Q: Which surface of the target does the binder cover?

A: A mostly helical face of the C-terminal domain of Veillonella recombination protein O, with a loop along one edge. All structures and binding outcomes here are computed by a model, and none is measured.

Q: Here is the target: MKVTQIDGSYVVESLDTNLDNIAYAAVASELIQELFASYDVDRNVFNTVVNYSKSIRQRNVRLGTIILGWQMLSLAGIMPQHEAFNTGDGIDLFWNELRIHTHMNPSLSLRNAMPTILAYQWGDAAPIELPGTVWKELERLLFSYCEQEIGKQLQSVKFLMSL

And the starting binder: MTKEEKKELKELKKLRKKLNKKFKKEIEKGNSVAEMQYLVYSAFFEVVGKKNPKAMKKYVKLLFKLLK

Predicted starting complex, target first:
């Protein structure tokens, strides 16, 4: 196992372990189930998951799962999408809601990264380049917000955290 | 392969058969959530499943809990 930690860049910690990768796949599977109804799934949601599935065969599973989680929250209509990025007031309302529900103060870097995460086009050869600390913030915020909005602890997140 | 590794692969194979049957039933009904979960599961099994059957077994068991 190769572990590389660089402050302010992407992190290759336990990404080479199959168990961590499977835990993130379980997170993706659980979020799909919790956020969407079985028989009326939007074609955009389905296409996003298809593209995620192709991407994880070739790319970083952890980071792909974080991106997928945020995009699915947006597609599920759980985030204040129309207000968040169209106006300055919408941006403040978006982050205030996330802060209140998660008890996290998002860094400036995280706030600047979110539009890129939500707009990410799967299949692009170039990865999203963010510091590892920003990826950790995105992950922590994602799990906290999902559990708050779903109203229960996610079994997959509990499994991931037990590793 | 050790005796323990053979046992884990055999147990994984049994669990996979049950899981695939459940996915097939749900997909045939038009359950798009199940279809998406199957796509994710299949991608990870192609990359990971044979390399670490113990870890894959834990994922399959979790999927059974989710699909209920």

What happens with E to D at position 8 and L to F at position 62?

A: This mutant is predicted to boost binding greatly and becomes the running best. Position 8, in the binder's first helix, stays off the interface. In the third helix, F62 keeps the leucine's contacts with target A26 and S156 and adds E30 and Q155. The broader ring probably explains the gain, though neither swap is tried alone.

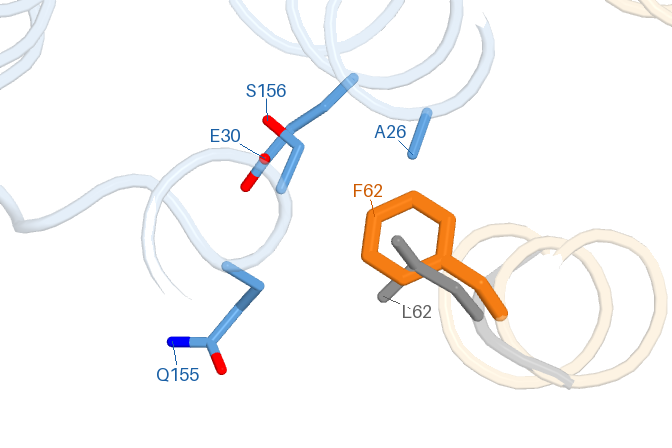
L to F at position 62 beside A26, E30, Q155 and S156, with the old side chain gray, the new one orange and target residues blue. Here and below, any dashes link polar atoms that lie close in one sampled model; the text counts only contacts that most of the models share.

Q: M to L at position 36, N to E at 52 and L to F at 67?

A: The ranking hardly moves, so the running best stays. In the second helix, L36 keeps the greasy patch of target I32, V41, F46 and V49, missing V45. Loop residue 52 lets go of target N18, and position 67 loses a faint touch on Q33.

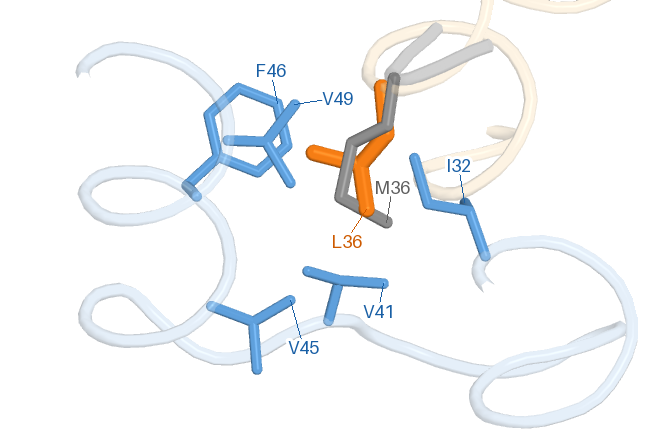
M to L at position 36, with target I32, V41, V45, F46 and V49.

Q: N to V at position 31, Q to S at 37 and A to T at 55?

A: It ranks far worse. Loop residue V31 loses target S38, and the neighboring backbone hydrogen bond to S38 disappears. The short S37 still bonds to target Q33 but no longer reaches S29, while T55 loses L19. Any of these could contribute.

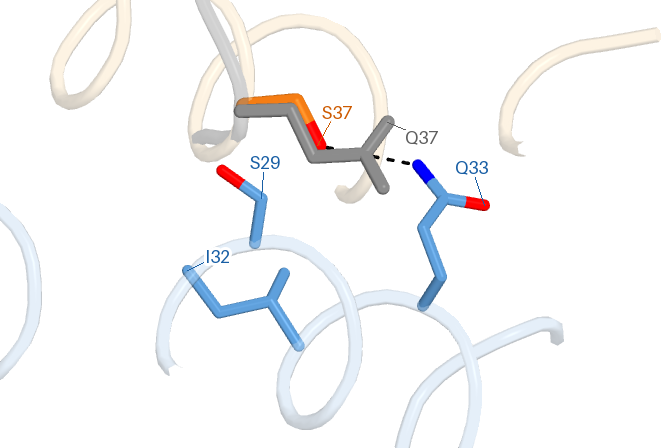
Q to S at position 37, with target S29, I32 and Q33.

Q: A to E at position 55 and Y to F at 59?

A: This is a poorer predicted binder. Both third-helix residues keep their nonpolar contacts, but F59 lacks the hydroxyl that bonds to target S29, a plausible cause.

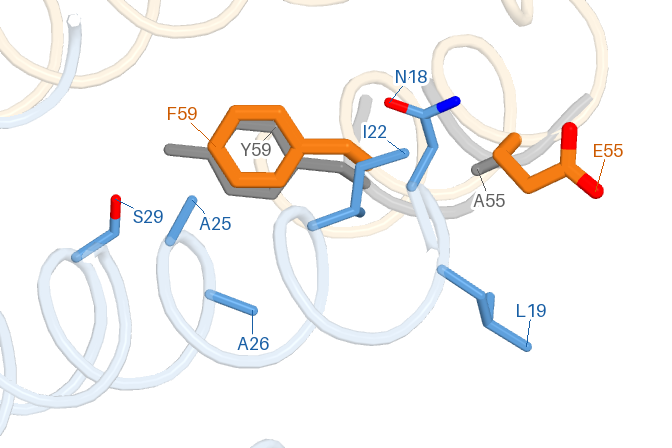
Y to F at position 59 and A to E at 55, with target L19, I22, A25, A26 and S29.

Q: M to W at position 36, F to N at 62 and L to T at 66?

A: Predicted binding diminishes sharply, and the binder docks differently. W36 leaves much of the methionine's patch for target A28, S29, Y52 and S53, perhaps because it is too bulky. N62 keeps only target Q155, and T66 only Q33.

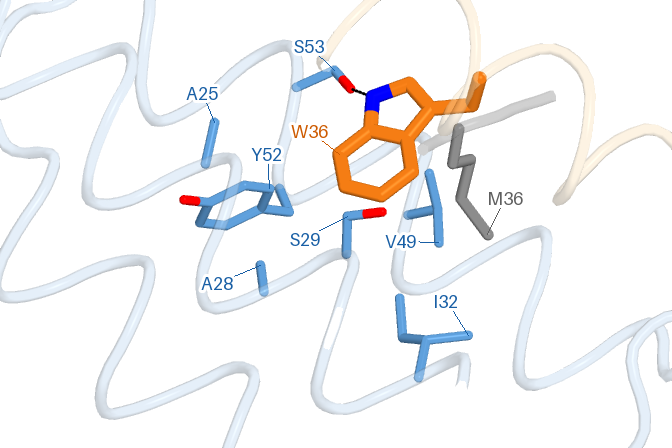
M to W at position 36, the old binder overlaid on the new pose, with target A28, S29, V49, Y52 and S53.

Q: E to Q at position 35, E to L at 46 and Y to R at 59?

A: The mutant ranks much worse. Q35 still meets target F46, but the binder's uncharged L46 forfeits the salt bridge to R57. R59 abandons target A25, A26 and S29 for L19, F159 and L163. Either loss could be costly.

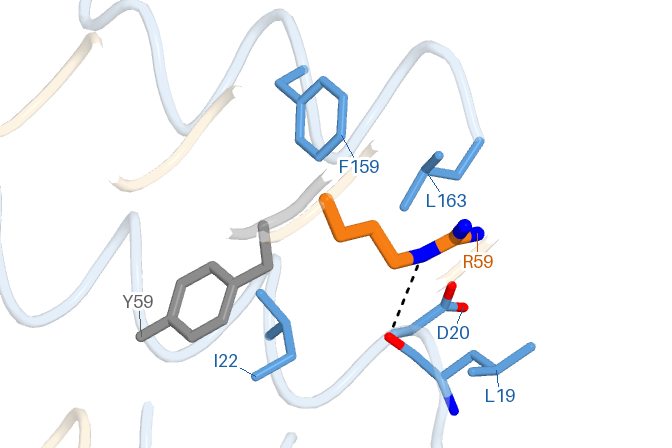
Y to R at position 59, the old binder overlaid on the new pose, with target L19, I22, F159 and L163.

Q: M to H at position 56 and F to Q at 62?

A: Together they are predicted to diminish binding. Position 56 only grazes target I22 either way. Q62 trades the ring's broad contact for a hydrogen bond to target E30, apparently a poor exchange.

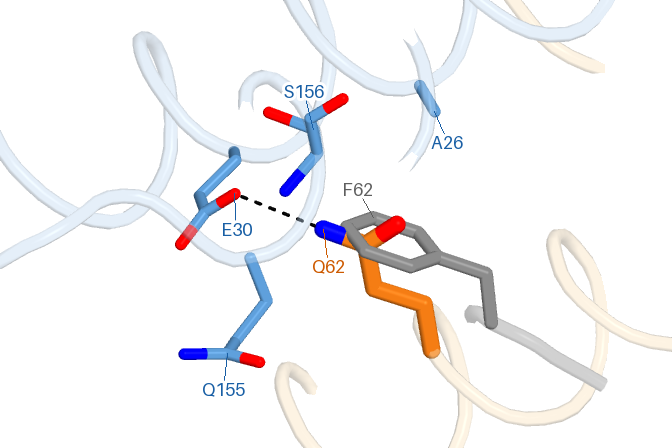
F to Q at position 62, with target A26, E30, Q155 and S156.

Q: E to R at position 35, F to Y at 62 and L to A at 66?

A: It ranks worse. R35 stays against target F46, but Y62 retains only A26, so even an added hydroxyl may not fit. The small A66 gives up target S29 and E30.

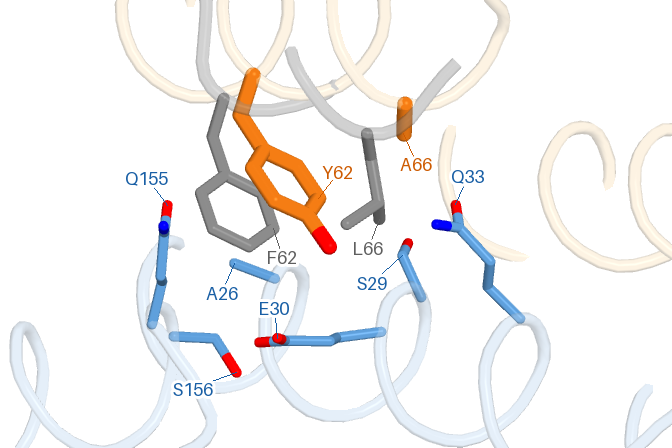
F to Y at position 62 and L to A at 66, with target A26, S29, E30, Q33, Q155 and S156.

Q: E to A at position 35 and F to Y at 44?

A: Predicted binding is about the same. A35 nearly loses target F46. In the second helix, Y44 keeps the ring's place among target N21, A25, Y52, I56 and V61 and adds a hydrogen bond to Y52, without net benefit.

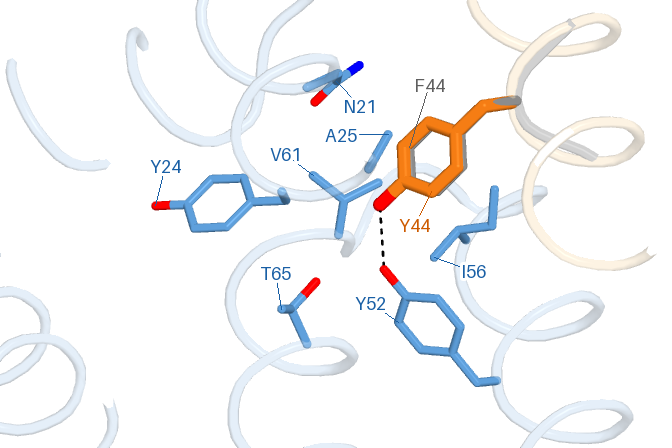
F to Y at position 44, with target N21, A25, Y52, I56 and V61.

Q: S to N at position 32, M to V at 36 and F to E at 62?

A: The result is a poorer predicted binder. N32 preserves the backbone bond to target S38, but the shorter V36 loses I32 and V45. E62 makes no lasting contact, possibly repelled by target E30.

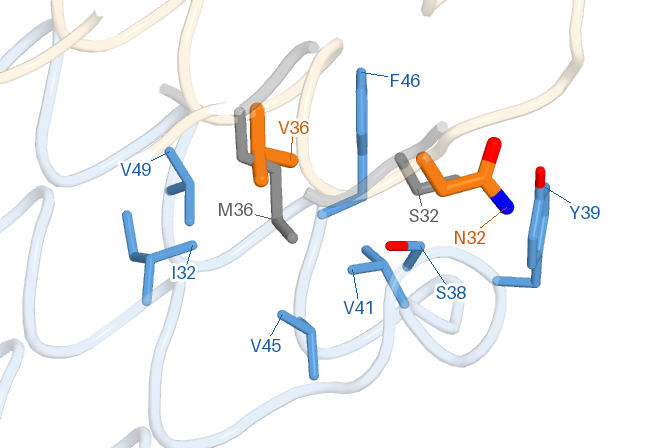
M to V at position 36 and S to N at 32, with target I32, S38, V41, V45, F46 and V49.

Q: N to Y at position 31 and M to E at 56?

A: This pair ranks far worse. Y31 bonds to target Y39 but loses S38, and E56 drifts off I22. The binder's F44 also slips from target Y52, I56 and V61, which may matter more, though the contacts don't show which swap causes it.

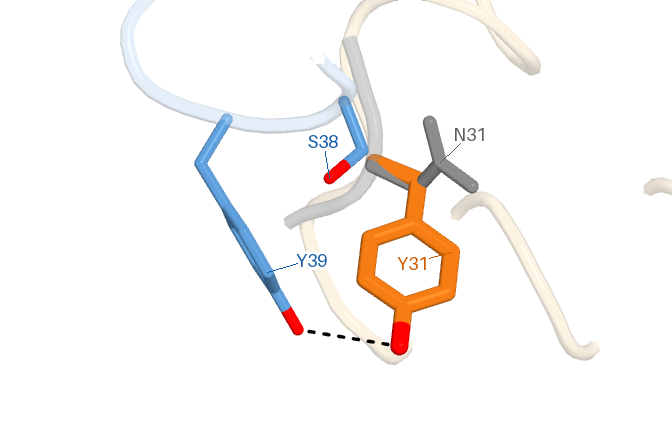
N to Y at position 31, with target S38 and Y39.

Q: E to R at position 26, E to L at 35 and M to I at 56?

A: They are predicted to diminish binding. First-helix R26 loses a glancing touch on target Y39, while L35 and I56 keep their predecessors' partners. Such small changes don't explain the drop.

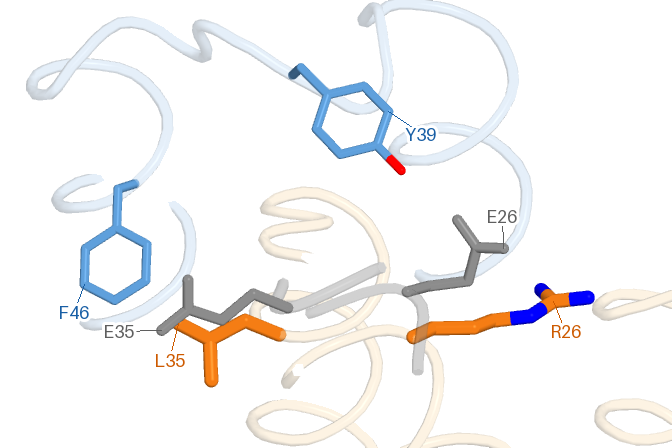
E to L at position 35 and E to R at 26, with target Y39 and F46.

Q: S to V at position 32, A to E at 55 and K to E at 58?

A: The mutant ranks about level. V32 keeps the backbone bond to target S38 and adds F46, while E55 loses I22 and E58 loses F159. Glutamate seems tolerable at 55, pointing to the missing hydroxyl at 59 in the earlier pair.

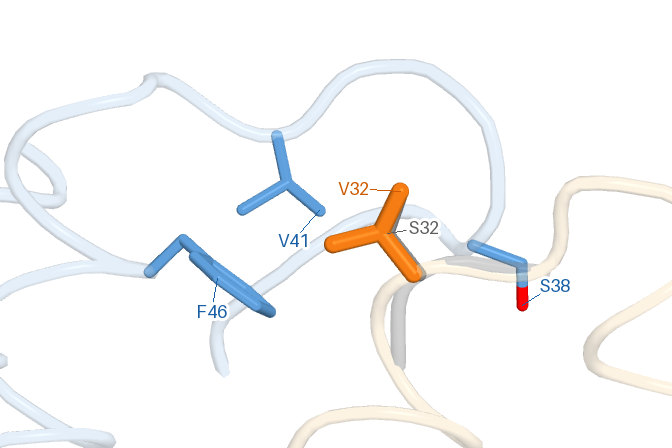
S to V at position 32, with target S38, V41 and F46.

Q: N to Y at position 52, K to Y at 58 and L to H at 66?

A: It is a poorer predicted binder. The binder's Y52 gains a hydrogen bond to target N18, but Y58 leaves F159. H66 keeps its backbone bond to target Q33 yet loses leucine's fit against S29 and E30, a likely cost.

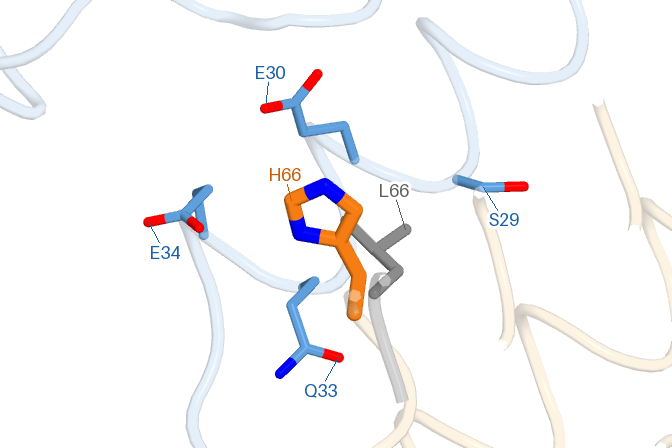
L to H at position 66, with target S29, E30 and Q33.

Q: A to S at position 43 and K to E at 58?

A: The ranking is essentially unchanged. Second-helix S43 is small enough to stay against target S53 and I56, and bonds to the S53 backbone. E58 again loses target F159, suggesting that contact is dispensable.

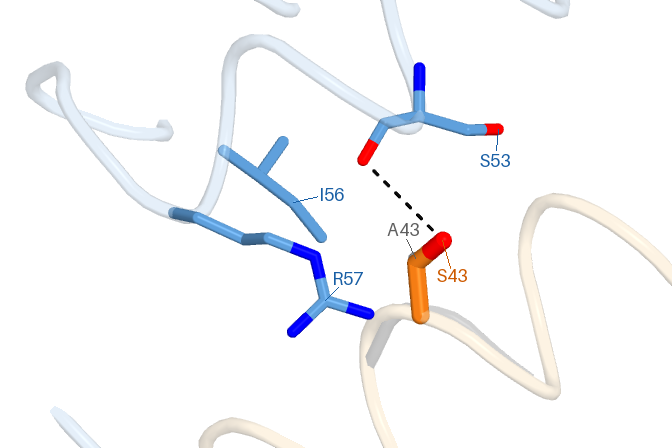
A to S at position 43, with target S53, I56 and R57.

Q: A to L at position 43 and L to Y at 67?

A: This one ranks worse. L43 adds target R57 and Y67 settles against Q33, but the binder's L39 loses target F46, and its V40 and F44 lose Y52. The larger leucine may prop the helix away.

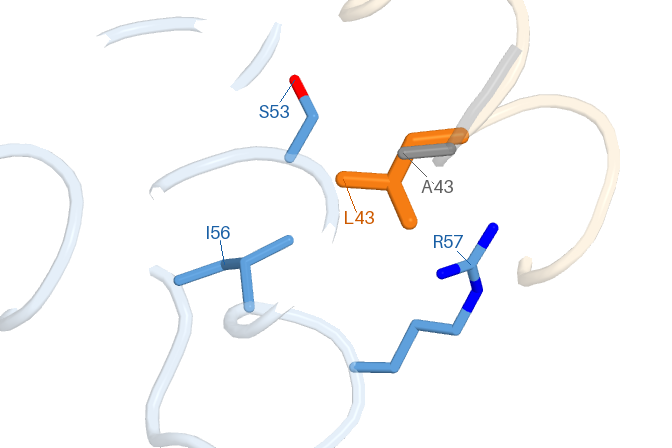
A to L at position 43, with target S53, I56 and R57.

Q: N to F at position 31 and F to S at 62?

A: Predicted binding diminishes. F31 holds on to target S38 and Y39, whereas little S62 loses all the ring's contacts, making it the likelier cause.

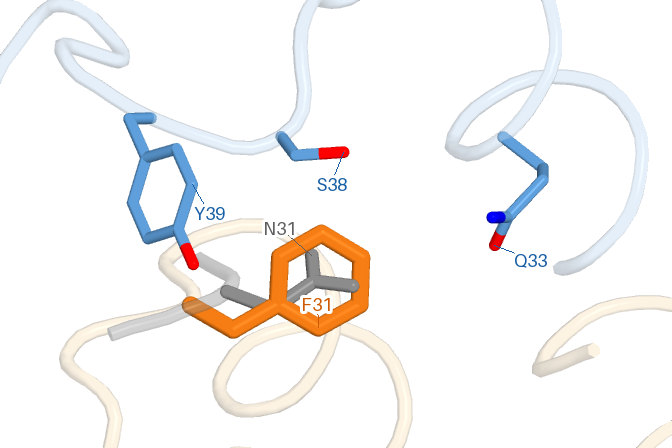
N to F at position 31, with target Q33, S38 and Y39.

Q: S to V at position 32, Q to L at 37 and V to T at 60?

A: This is a better predicted binder and becomes the running best. V32 keeps target S38 and V41, and T60 stays off the interface. L37 exchanges hydrogen bonds to target S29 and Q33 for snug contact with S29 and nonpolar I32. Since V32 also appears in a level mutant, leucine is the likelier contributor, though it is not isolated.

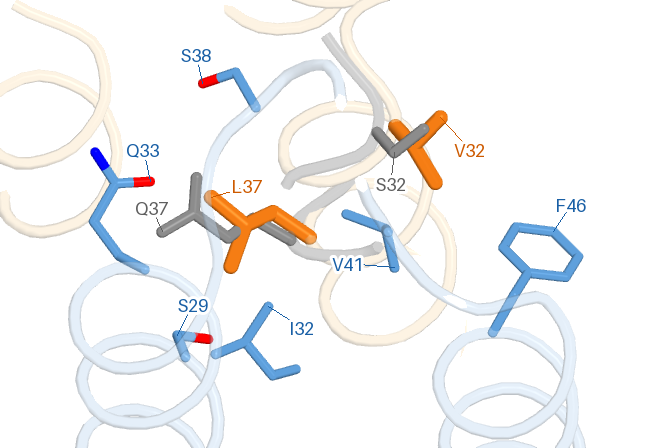
Q to L at position 37 and S to V at 32, with target S29, I32, Q33, S38 and V41.

Q: Which design ranks best overall?

A: That one, far above the start, with a confidently predicted interface. It carries D8, V32, L37, T60 and F62: MTKEEKKDLKELKKLRKKLNKKFKKEIEKGNVVAEMLYLVYSAFFEVVGKKNPKAMKKYTKFLFKLLK

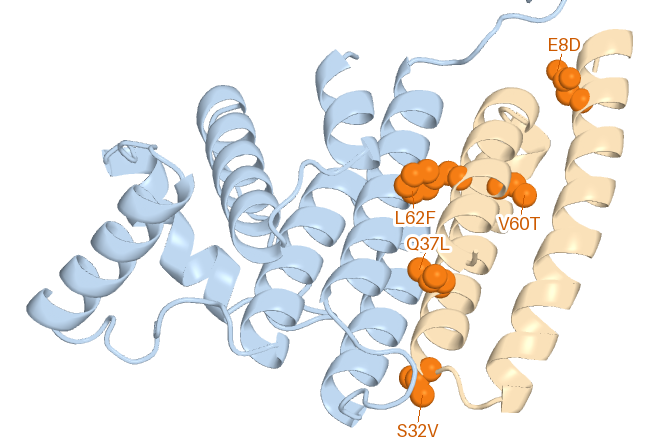
The final complex, with the target pale blue, the binder pale orange and side chains changed from the start as orange spheres.

Q: What does this target want from a binder?

A: With swaps always combined, these are inferences. The predictions favor phenylalanine at binder position 62 against target A26, E30 and S156, tyrosine at 59 bonding to S29, and leucine at 37 and 66 near S29. They favor methionine or leucine at 36 for the greasy patch, an aromatic ring at 44 and a small residue at 43. The backbone bond from 32 to target S38 and the salt bridge from 46 to R57 look worth keeping. They disfavor polar residues at 62, bulk at 43, tryptophan at 36, and trading a close nonpolar fit for a hydrogen bond.